Designing a nanobody against a LysR family transcriptional regulator

The target is a LysR family transcriptional regulator from Candidatus Altarchaeota, possibly just one domain of it.

Target sequence: MKPRARIWIEDRGKPLFGDGKIALLETIEWFGSMNRAAQEFGMSYLHAQKKIKTLEKRLGVKLVETTVGGKHGGGSKLTGKGRRLIKNYKKFRDEVDAVMQKMWDLLLQRRASPSL

Starting nanobody, numbered sequentially rather than by an antibody scheme: EVQLVESGGGLVQPGGSLRLSCAASGVTGDIFLSGWFRQAPGKGREFVATHRIINGEARTNYADSVKGRFTISRDNAGNSVYLQMNSLRAEDTAVYYCLFMVRKSPGSGLLNKYWGQGTQVTVSS

This is the structural model for those sequences.
Amino acid sequence: MKPRARIWIEDRGKPLFGDGKIALLETIEWFGSMNRAAQEFGMSYLHAQKKIKTLEKRLGVKLVETTVGGKHGGGSKLTGKGRRLIKNYKKFRDEVDAVMQKMWDLLLQRRASPSL
Amino acid sequence: EVQLVESGGGLVQPGGSLRLSCAASGVTGDIFLSGWFRQAPGKGREFVATHRIINGEARTNYADSVKGRFTISRDNAGNSVYLQMNSLRAEDTAVYYCLFMVRKSPGSGLLNKYWGQGTQVTVSS
Repeated sequence: MKPRARIWIEDRGKPLFGDGKIALLETIEWFGSMNRAAQEFGMSYLHAQKKIKTLEKRLGVKLVETTVGGKHGGGSKLTGKGRRLIKNYKKFRDEVDAVMQKMWDLLLQRRASPSL
Repeated sequence: EVQLVESGGGLVQPGGSLRLSCAASGVTGDIFLSGWFRQAPGKGREFVATHRIINGEARTNYADSVKGRFTISRDNAGNSVYLQMNSLRAEDTAVYYCLFMVRKSPGSGLLNKYWGQGTQVTVSS
């Protein structure tokens, strides 16, 4: 048995972001395009744009910037703060997952062997 | 551990065809996305094609430069992804990398990303 949790960050009692928005942001950087990332998540460009703009407004920082048009038109990439948010959130999730497993083993699950 | 092994690259004349394969081993989570990127000398890495299953249906996306010429597919188990490349042109010359995005754990929205080592495709007269 292994513990699992759904986690999100709230601000003033309202959900702000979690795994889903972090994965969307990371995918924008991978493809260099918000439109392409939205397609892979099965949502419209406008829906993805609104999700990101709302997050930026509530955080008070820019996470995504539009590149000036180039060989394939304009594109999108993360800001330095956007990359830092992803890195820090993923570290946060790793540490929380580790603590959940440890507390599960200690408090709720019968230990199979001390060597485990 | 997840390991990706690419094959099928080589030298081909313009107008020719190649089929790339990428076999994934050690995948224990749900595959969110699989696909192909390429990198030509002196250029950045470029998206080529992606494949994903949504509600039991395959969903594919292609870069405009390869639409109608390239076809991405996946085996029934989902652990191998293929790229059929037809009507090859000199501009398709690049190292082709396969990509798997795998859910970190069941029900997780976070994704682990894996790349292959790449396979060279050269299109020349």

Every structure and binding outcome here is a computed prediction, and none has been checked by experiment.

Trial 1. We begin with three swaps in the binder: R to A at position 52 in CDR2, and S to L at 108 and L to I at 111 in CDR3. The variant shows greatly reduced predicted binding compared with the parent, our name for the best design so far. In the parent, R52 hydrogen-bonds to the backbone of target E40, L111 rests against target A23, and S108 grazes target D19. Alanine cannot make that side-chain bond, and leucine brings a greasy group near an acid. Either could matter, but the variant has no reliable pose to inspect.

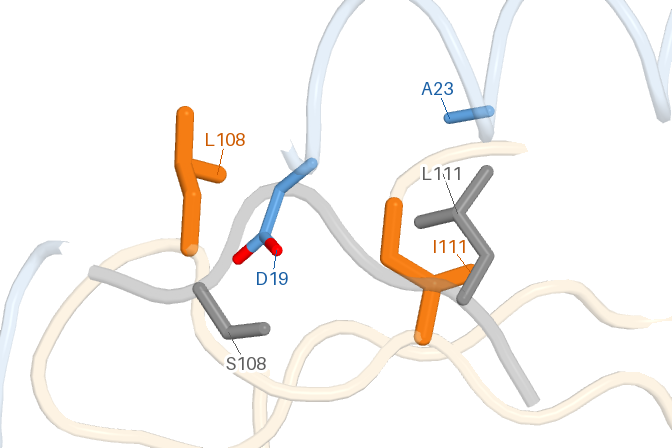
The swaps L to I at 111 and S to L at 108 near target D19 and A23, with the variant laid onto the parent's pose, old side chains in gray, new ones in orange and target residues in blue. Throughout, dashed lines are the polar contacts of just the one model drawn; a bond that most other predictions lack is treated as absent in the text.

Trial 2. Next come F to M at position 32 and L to A at 33, both in CDR1, and S to R at 105 in CDR3. Predicted binding by this variant trails that of the parent. The original residues lie against target F41, E40 and R4, respectively. Methionine gives up a contact between two aromatic rings, and alanine shortens the reach toward E40. With the new pose uncertain, this trial alone cannot separate the three effects, and we keep the parent.

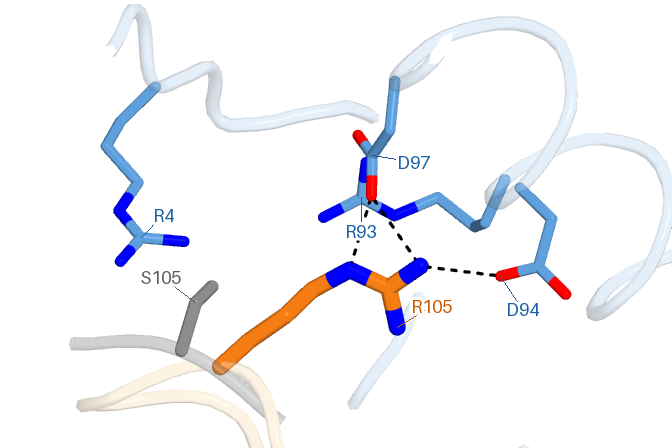
The swap S to R at 105, with target R4, R93, D94 and D97.

Trial 3. We change V to I at position 102 and L to G at 110, both in CDR3. With these swaps, the modelled binder may well hold the target far less avidly. V102 has no lasting contact with the target, whereas L110 nestles among target D19, I22, Y89 and R93. Glycine removes that whole side chain and loosens the backbone. It is the likelier culprit, although no dependable pose emerges to confirm this.

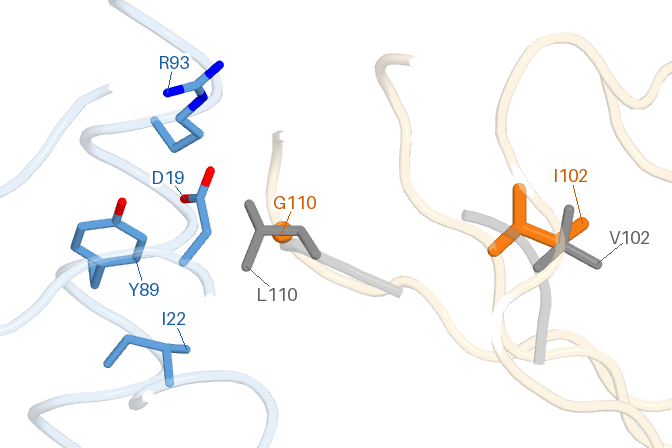
The swaps L to G at 110 and V to I at 102, with target D19, I22, Y89 and R93.

Trial 4. Here we have R to L at position 52 and L to W at 111. The predicted outcome for engagement of the target is a large loss. Leucine has no side-chain donor for the backbone of target E40, and tryptophan is much bulkier than the leucine that sits against target A23. A missing bond and crowding are both plausible, but the model cannot place this variant with confidence.

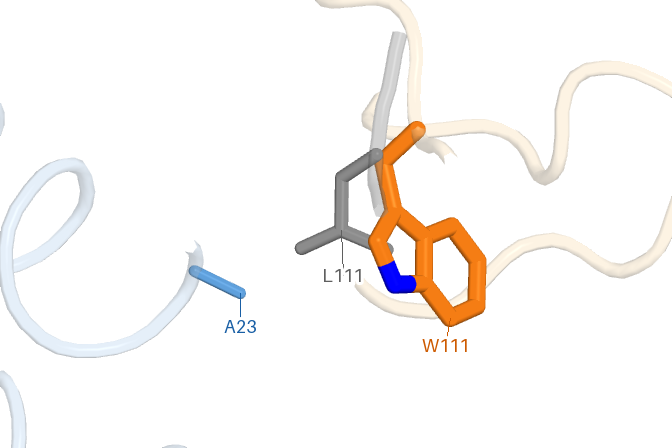
The swap L to W at 111 near target A23, with the variant laid onto the parent's pose.

Trial 5. Now we try F to L at position 32 and, in CDR2, T to V at 50. The variant shows much weaker computed binding. The parent's T50 does two jobs, touching target F31 and E40 while hydrogen-bonding to E40. Valine has nearly the same shape but lacks the hydroxyl, and leucine at 32 offers target F41 no ring. No convincing pose results, so we can only suspect these lost features.

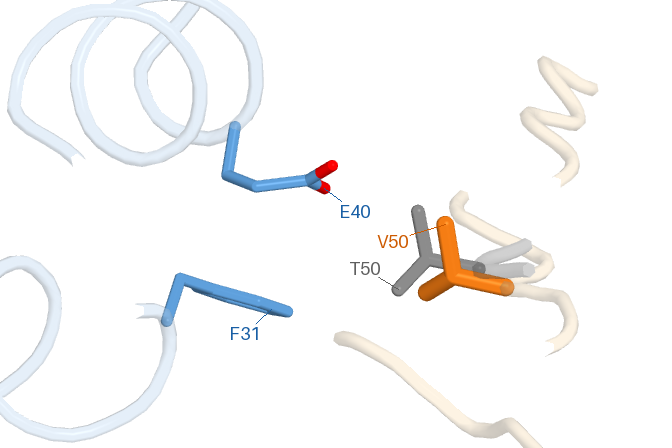
The swap T to V at 50, with target F31 and E40.

Trial 6. We take L to A at position 33 with S to R at 105. Predicted binding by this variant surpasses that of the parent. A33 only brushes target E40, where leucine made fuller contact. R105 trades serine's contact with target R4 for a salt bridge to target D97, though it comes near the positive charge of target R93. Elsewhere, binder L99 and M101 gain contact with target F31, and L111 with target W30. The salt bridge is an attractive explanation, but the two swaps share the credit, and both go forward. Trial 2 differs only by also having methionine at 32, so that swap is costly in this background.

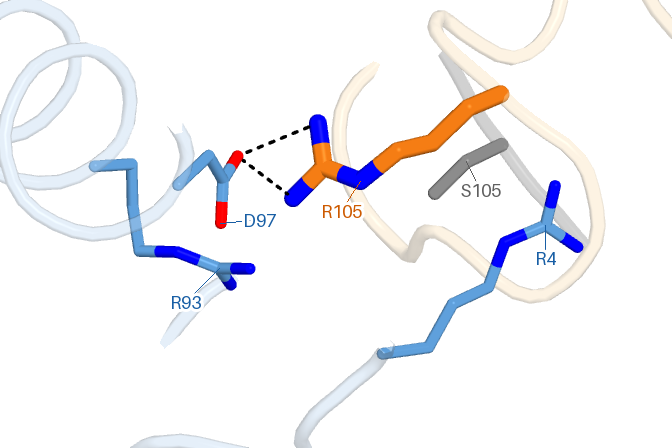
The swap S to R at 105, with target R4, R93 and D97.

Trial 7. The swaps are R to Y at position 52, R to L at 105 and S to I at 108. With these, the binder is predicted to hold the target far less avidly. Leucine cannot pair with target D97 as R105 does, tyrosine may not reproduce the bond from R52 to the backbone of target E40, and isoleucine puts hydrocarbon beside target D19. Trading polar groups for greasier ones probably suits these charged surroundings poorly, though the variant's pose is too uncertain to say which swap matters.

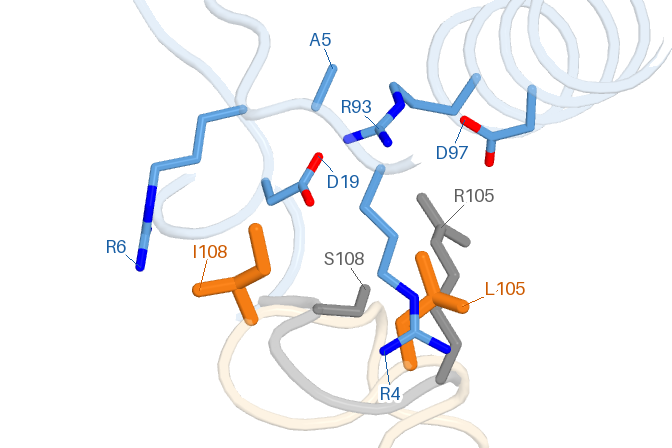
The swaps R to L at 105 and S to I at 108, with the variant laid onto the parent's pose near target residues including R4, D19, R93 and D97.

Trial 8. We combine F to M at position 32 with two CDR3 swaps, K to Y at 104 and K to G at 113. The predicted outcome for target engagement is an improvement. Y104 replaces a salt bridge to target D94 with a hydrogen bond, and lies against both D94 and target K90. M32 loses the contact with target F41, and G113 scarcely reaches target W30, which the lysine rested on. Meanwhile binder R52 gains a salt bridge to target E40, the backbone of L111 bonds to K90, and framework W115 meets W30, although L99 leaves target F31. Given methionine's earlier cost, the CDR3 swaps may be outweighing it. All three enter the new parent.

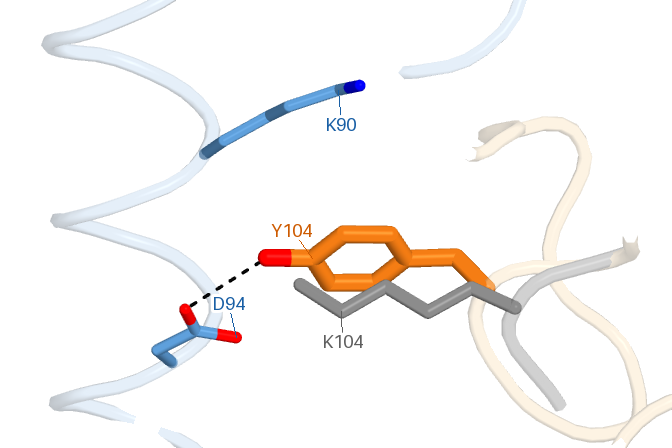
The swap K to Y at 104, with target K90 and D94.

Trial 9. Now we make R to G at position 105 and L to G at 110. The variant shows sharply reduced predicted binding. In this parent, R105 forms salt bridges with target D94 and D97, and L110 touches target D19, I22, Y89, K90 and R93. Two glycines strip out both side chains and add flexibility to the loop, which would explain why the model finds no trustworthy pose.

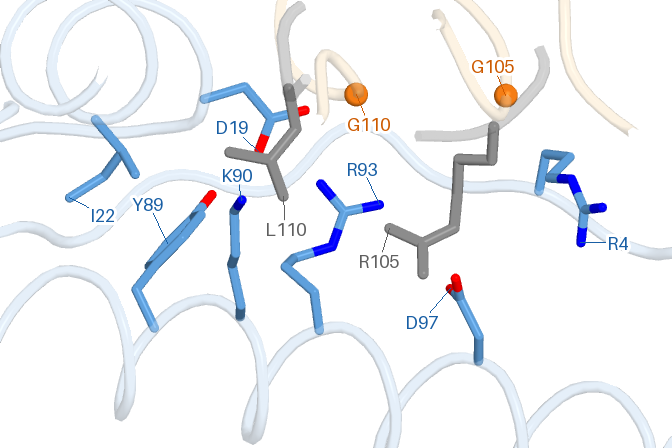
The swaps L to G at 110 and R to G at 105, with the variant laid onto the parent's pose near target residues including I22, Y89, R93 and D97.

Trial 10. We change S to G at position 108, L to E at 110 and G to A at 113. Computed binding by this variant falls far behind the parent's. Glycine forfeits the hydrogen bond that S108 now makes to target D19, while position 113 has only a glancing contact with target W30. Glutamate at 110 might seem suited to target K90 and R93, but it would also put a charge beside target I22, Y89 and the acidic D19. That mismatch is an inference, since the pose is unresolved.

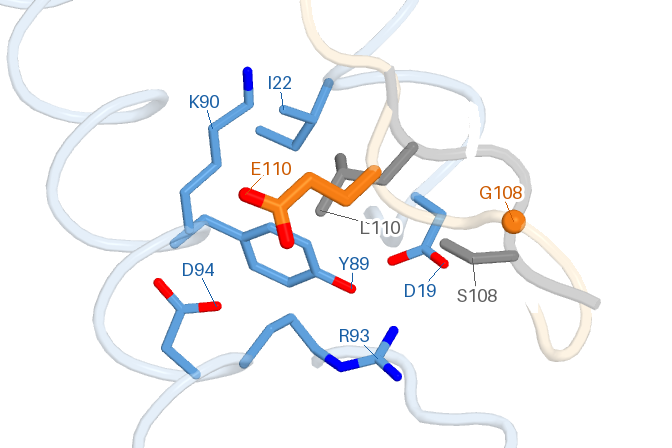
The swaps L to E at 110 and S to G at 108, with the variant laid onto the parent's pose near target residues including D19, I22, Y89 and R93.

Trial 11. Next are D to P at position 30 and M to F at 32 in CDR1, with R to Y at 103 in CDR3. With these swaps, the modelled binder may well hold the target more avidly. The restored F32 lies against target E40 and F41, where methionine had no steady partner. Binder positions 30 and 103 make no lasting contact before or after, and R52 loses its salt bridge to E40. The returning ring is the most visible explanation, though proline could also help by stiffening CDR1. We carry all three forward.

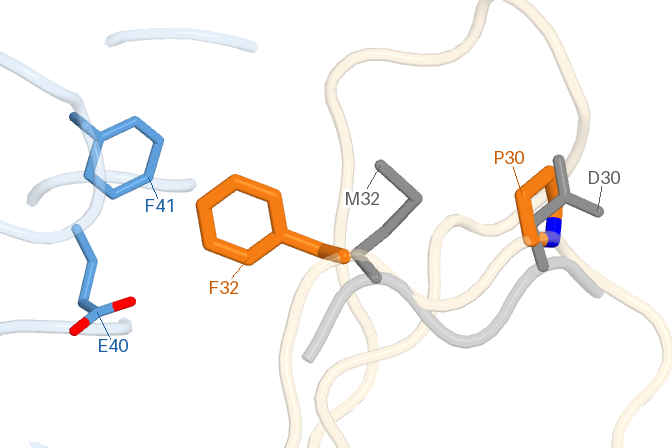
The swaps M to F at 32 and D to P at 30, with target E40 and F41.

Trial 12. We try Y to L at position 104 and G to T at 113. The predicted outcome for engagement is a large loss. L104 gives up tyrosine's contact with target K90 and only skims target D94. T113 now presses on target W30, as does framework F37, but binder L111 loses its contact with that ring. Threonine may disturb how the loop settles around W30, though the contacts do not establish this. We stay with the parent.

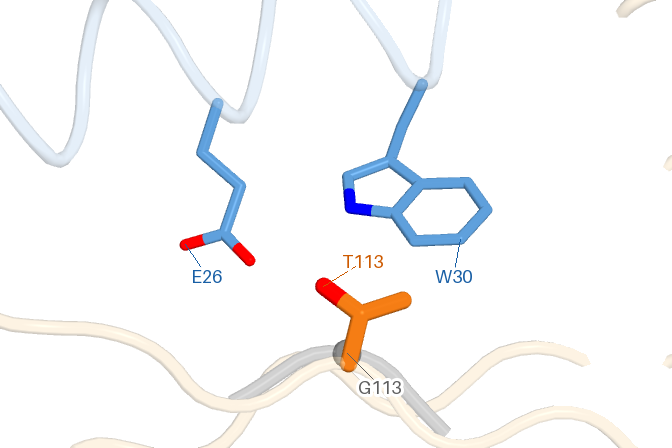
The swap G to T at 113, with target E26 and W30.

Trial 13. Three side chains shrink: F to S at position 32, T to G at 50 and, in CDR3, L to A at 99. The variant shows greatly reduced predicted binding. The pose shifts, and neither S32 nor G50 keeps a steady contact, so their hold on target F31, E40 and F41 is gone. Binder R52 now leans on E40 without bonding to its backbone, M101 leaves F31, and L111 leaves target W30. A99 and F37 do settle against W30, and binder N112 bonds to target K90, but these gains apparently cannot compensate.

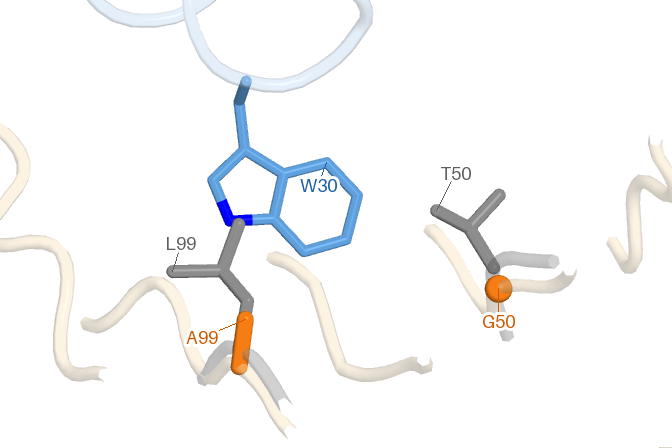
The swaps T to G at 50 and L to A at 99 near target W30, with the old binder laid onto the new pose.

Trial 14. We make Y to R at position 103 and Y to T at 104. Predicted binding by this variant exceeds that of the parent. Position 103 stays clear of the target, and T104 gives up the contact with target K90, so the local contacts do not explain the gain. Farther away, framework N61 gains contact and a hydrogen bond with target Q39, and binder L99 returns to target F31, while F32 lets go of target E40. Perhaps the binder seats slightly differently. Both swaps are kept, and they suggest that losing tyrosine is not enough to explain trial 12.

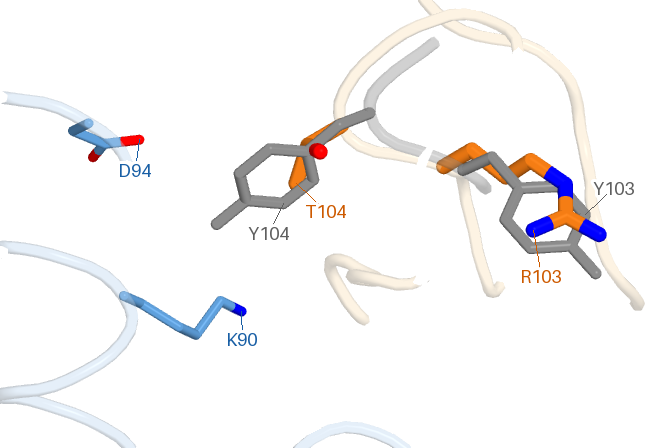
The swaps Y to T at 104 and Y to R at 103, with target K90 and D94.

Trial 15. We change L to M at position 110 and L to F at 111. With these swaps, the binder is expected to hold the target far less avidly. M110 still touches target D19, Y89 and R93 but misses I22 and K90. F111 keeps leucine's contacts and adds target F41, yet binder N61 loses target Q39 and M101 loses target T27. Both new residues are hydrophobic, so shape probably matters here: methionine may fill its site less well, and the ring may nudge the binder out of place.

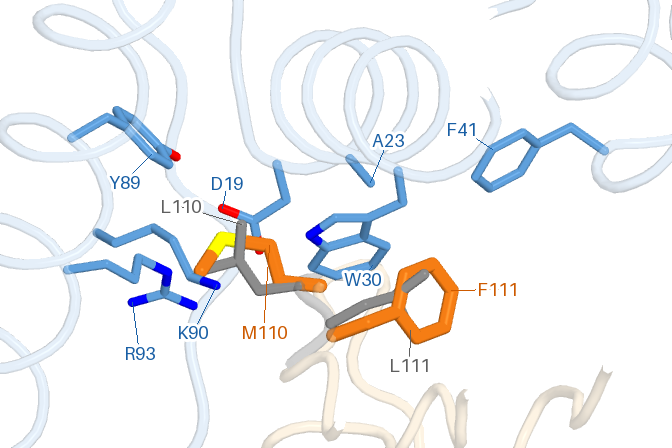
The swaps L to M at 110 and L to F at 111, with target residues including A23, W30, F41 and Y89.

The best design overall comes from trial 14, with a confidently modelled interface and much better predicted binding than the start. It carries D to P at 30, L to A at 33, K to T at 104, S to R at 105 and K to G at 113.

Final sequence: EVQLVESGGGLVQPGGSLRLSCAASGVTGPIFASGWFRQAPGKGREFVATHRIINGEARTNYADSVKGRFTISRDNAGNSVYLQMNSLRAEDTAVYYCLFMVRTRPGSGLLNGYWGQGTQVTVSS

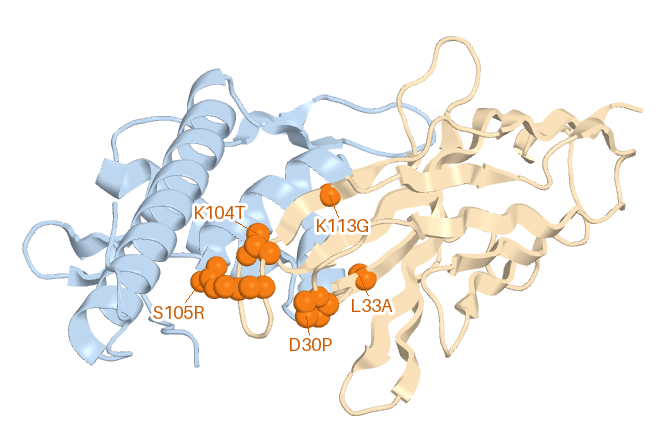
The whole final complex, with the target in pale blue, the binder in pale orange and the side chains that differ from the start as orange spheres.

So what does this target want? The predictions favor a hydrophobic cover over target W30 and F31, supplied by binder L99, M101 and L111 with framework F37, F47 and W115, although the framework positions go untested. They favor leucine at 110, among target I22, Y89 and their charged neighbors, and leucine at 111, against target A23 and W30. They also favor phenylalanine at 32 facing target F41.

Around these contacts, the predictions favor well-placed polar groups: the binder's T50 hydroxyl for target E40, R52 for the E40 backbone, N61 for target Q39 and E40, and R105 for target D97. Small residues are accepted at 33 and 113, and position 104 needs no direct contact.

The predictions disfavor variants that empty, charge or reshape the leucine pair, replace T50 or R52, or remove R105. Since those swaps always come with others, their individual costs remain uncertain. An added contact alone is a poor guide, because the favored designs keep both the hydrophobic cover and the bonds around it in place.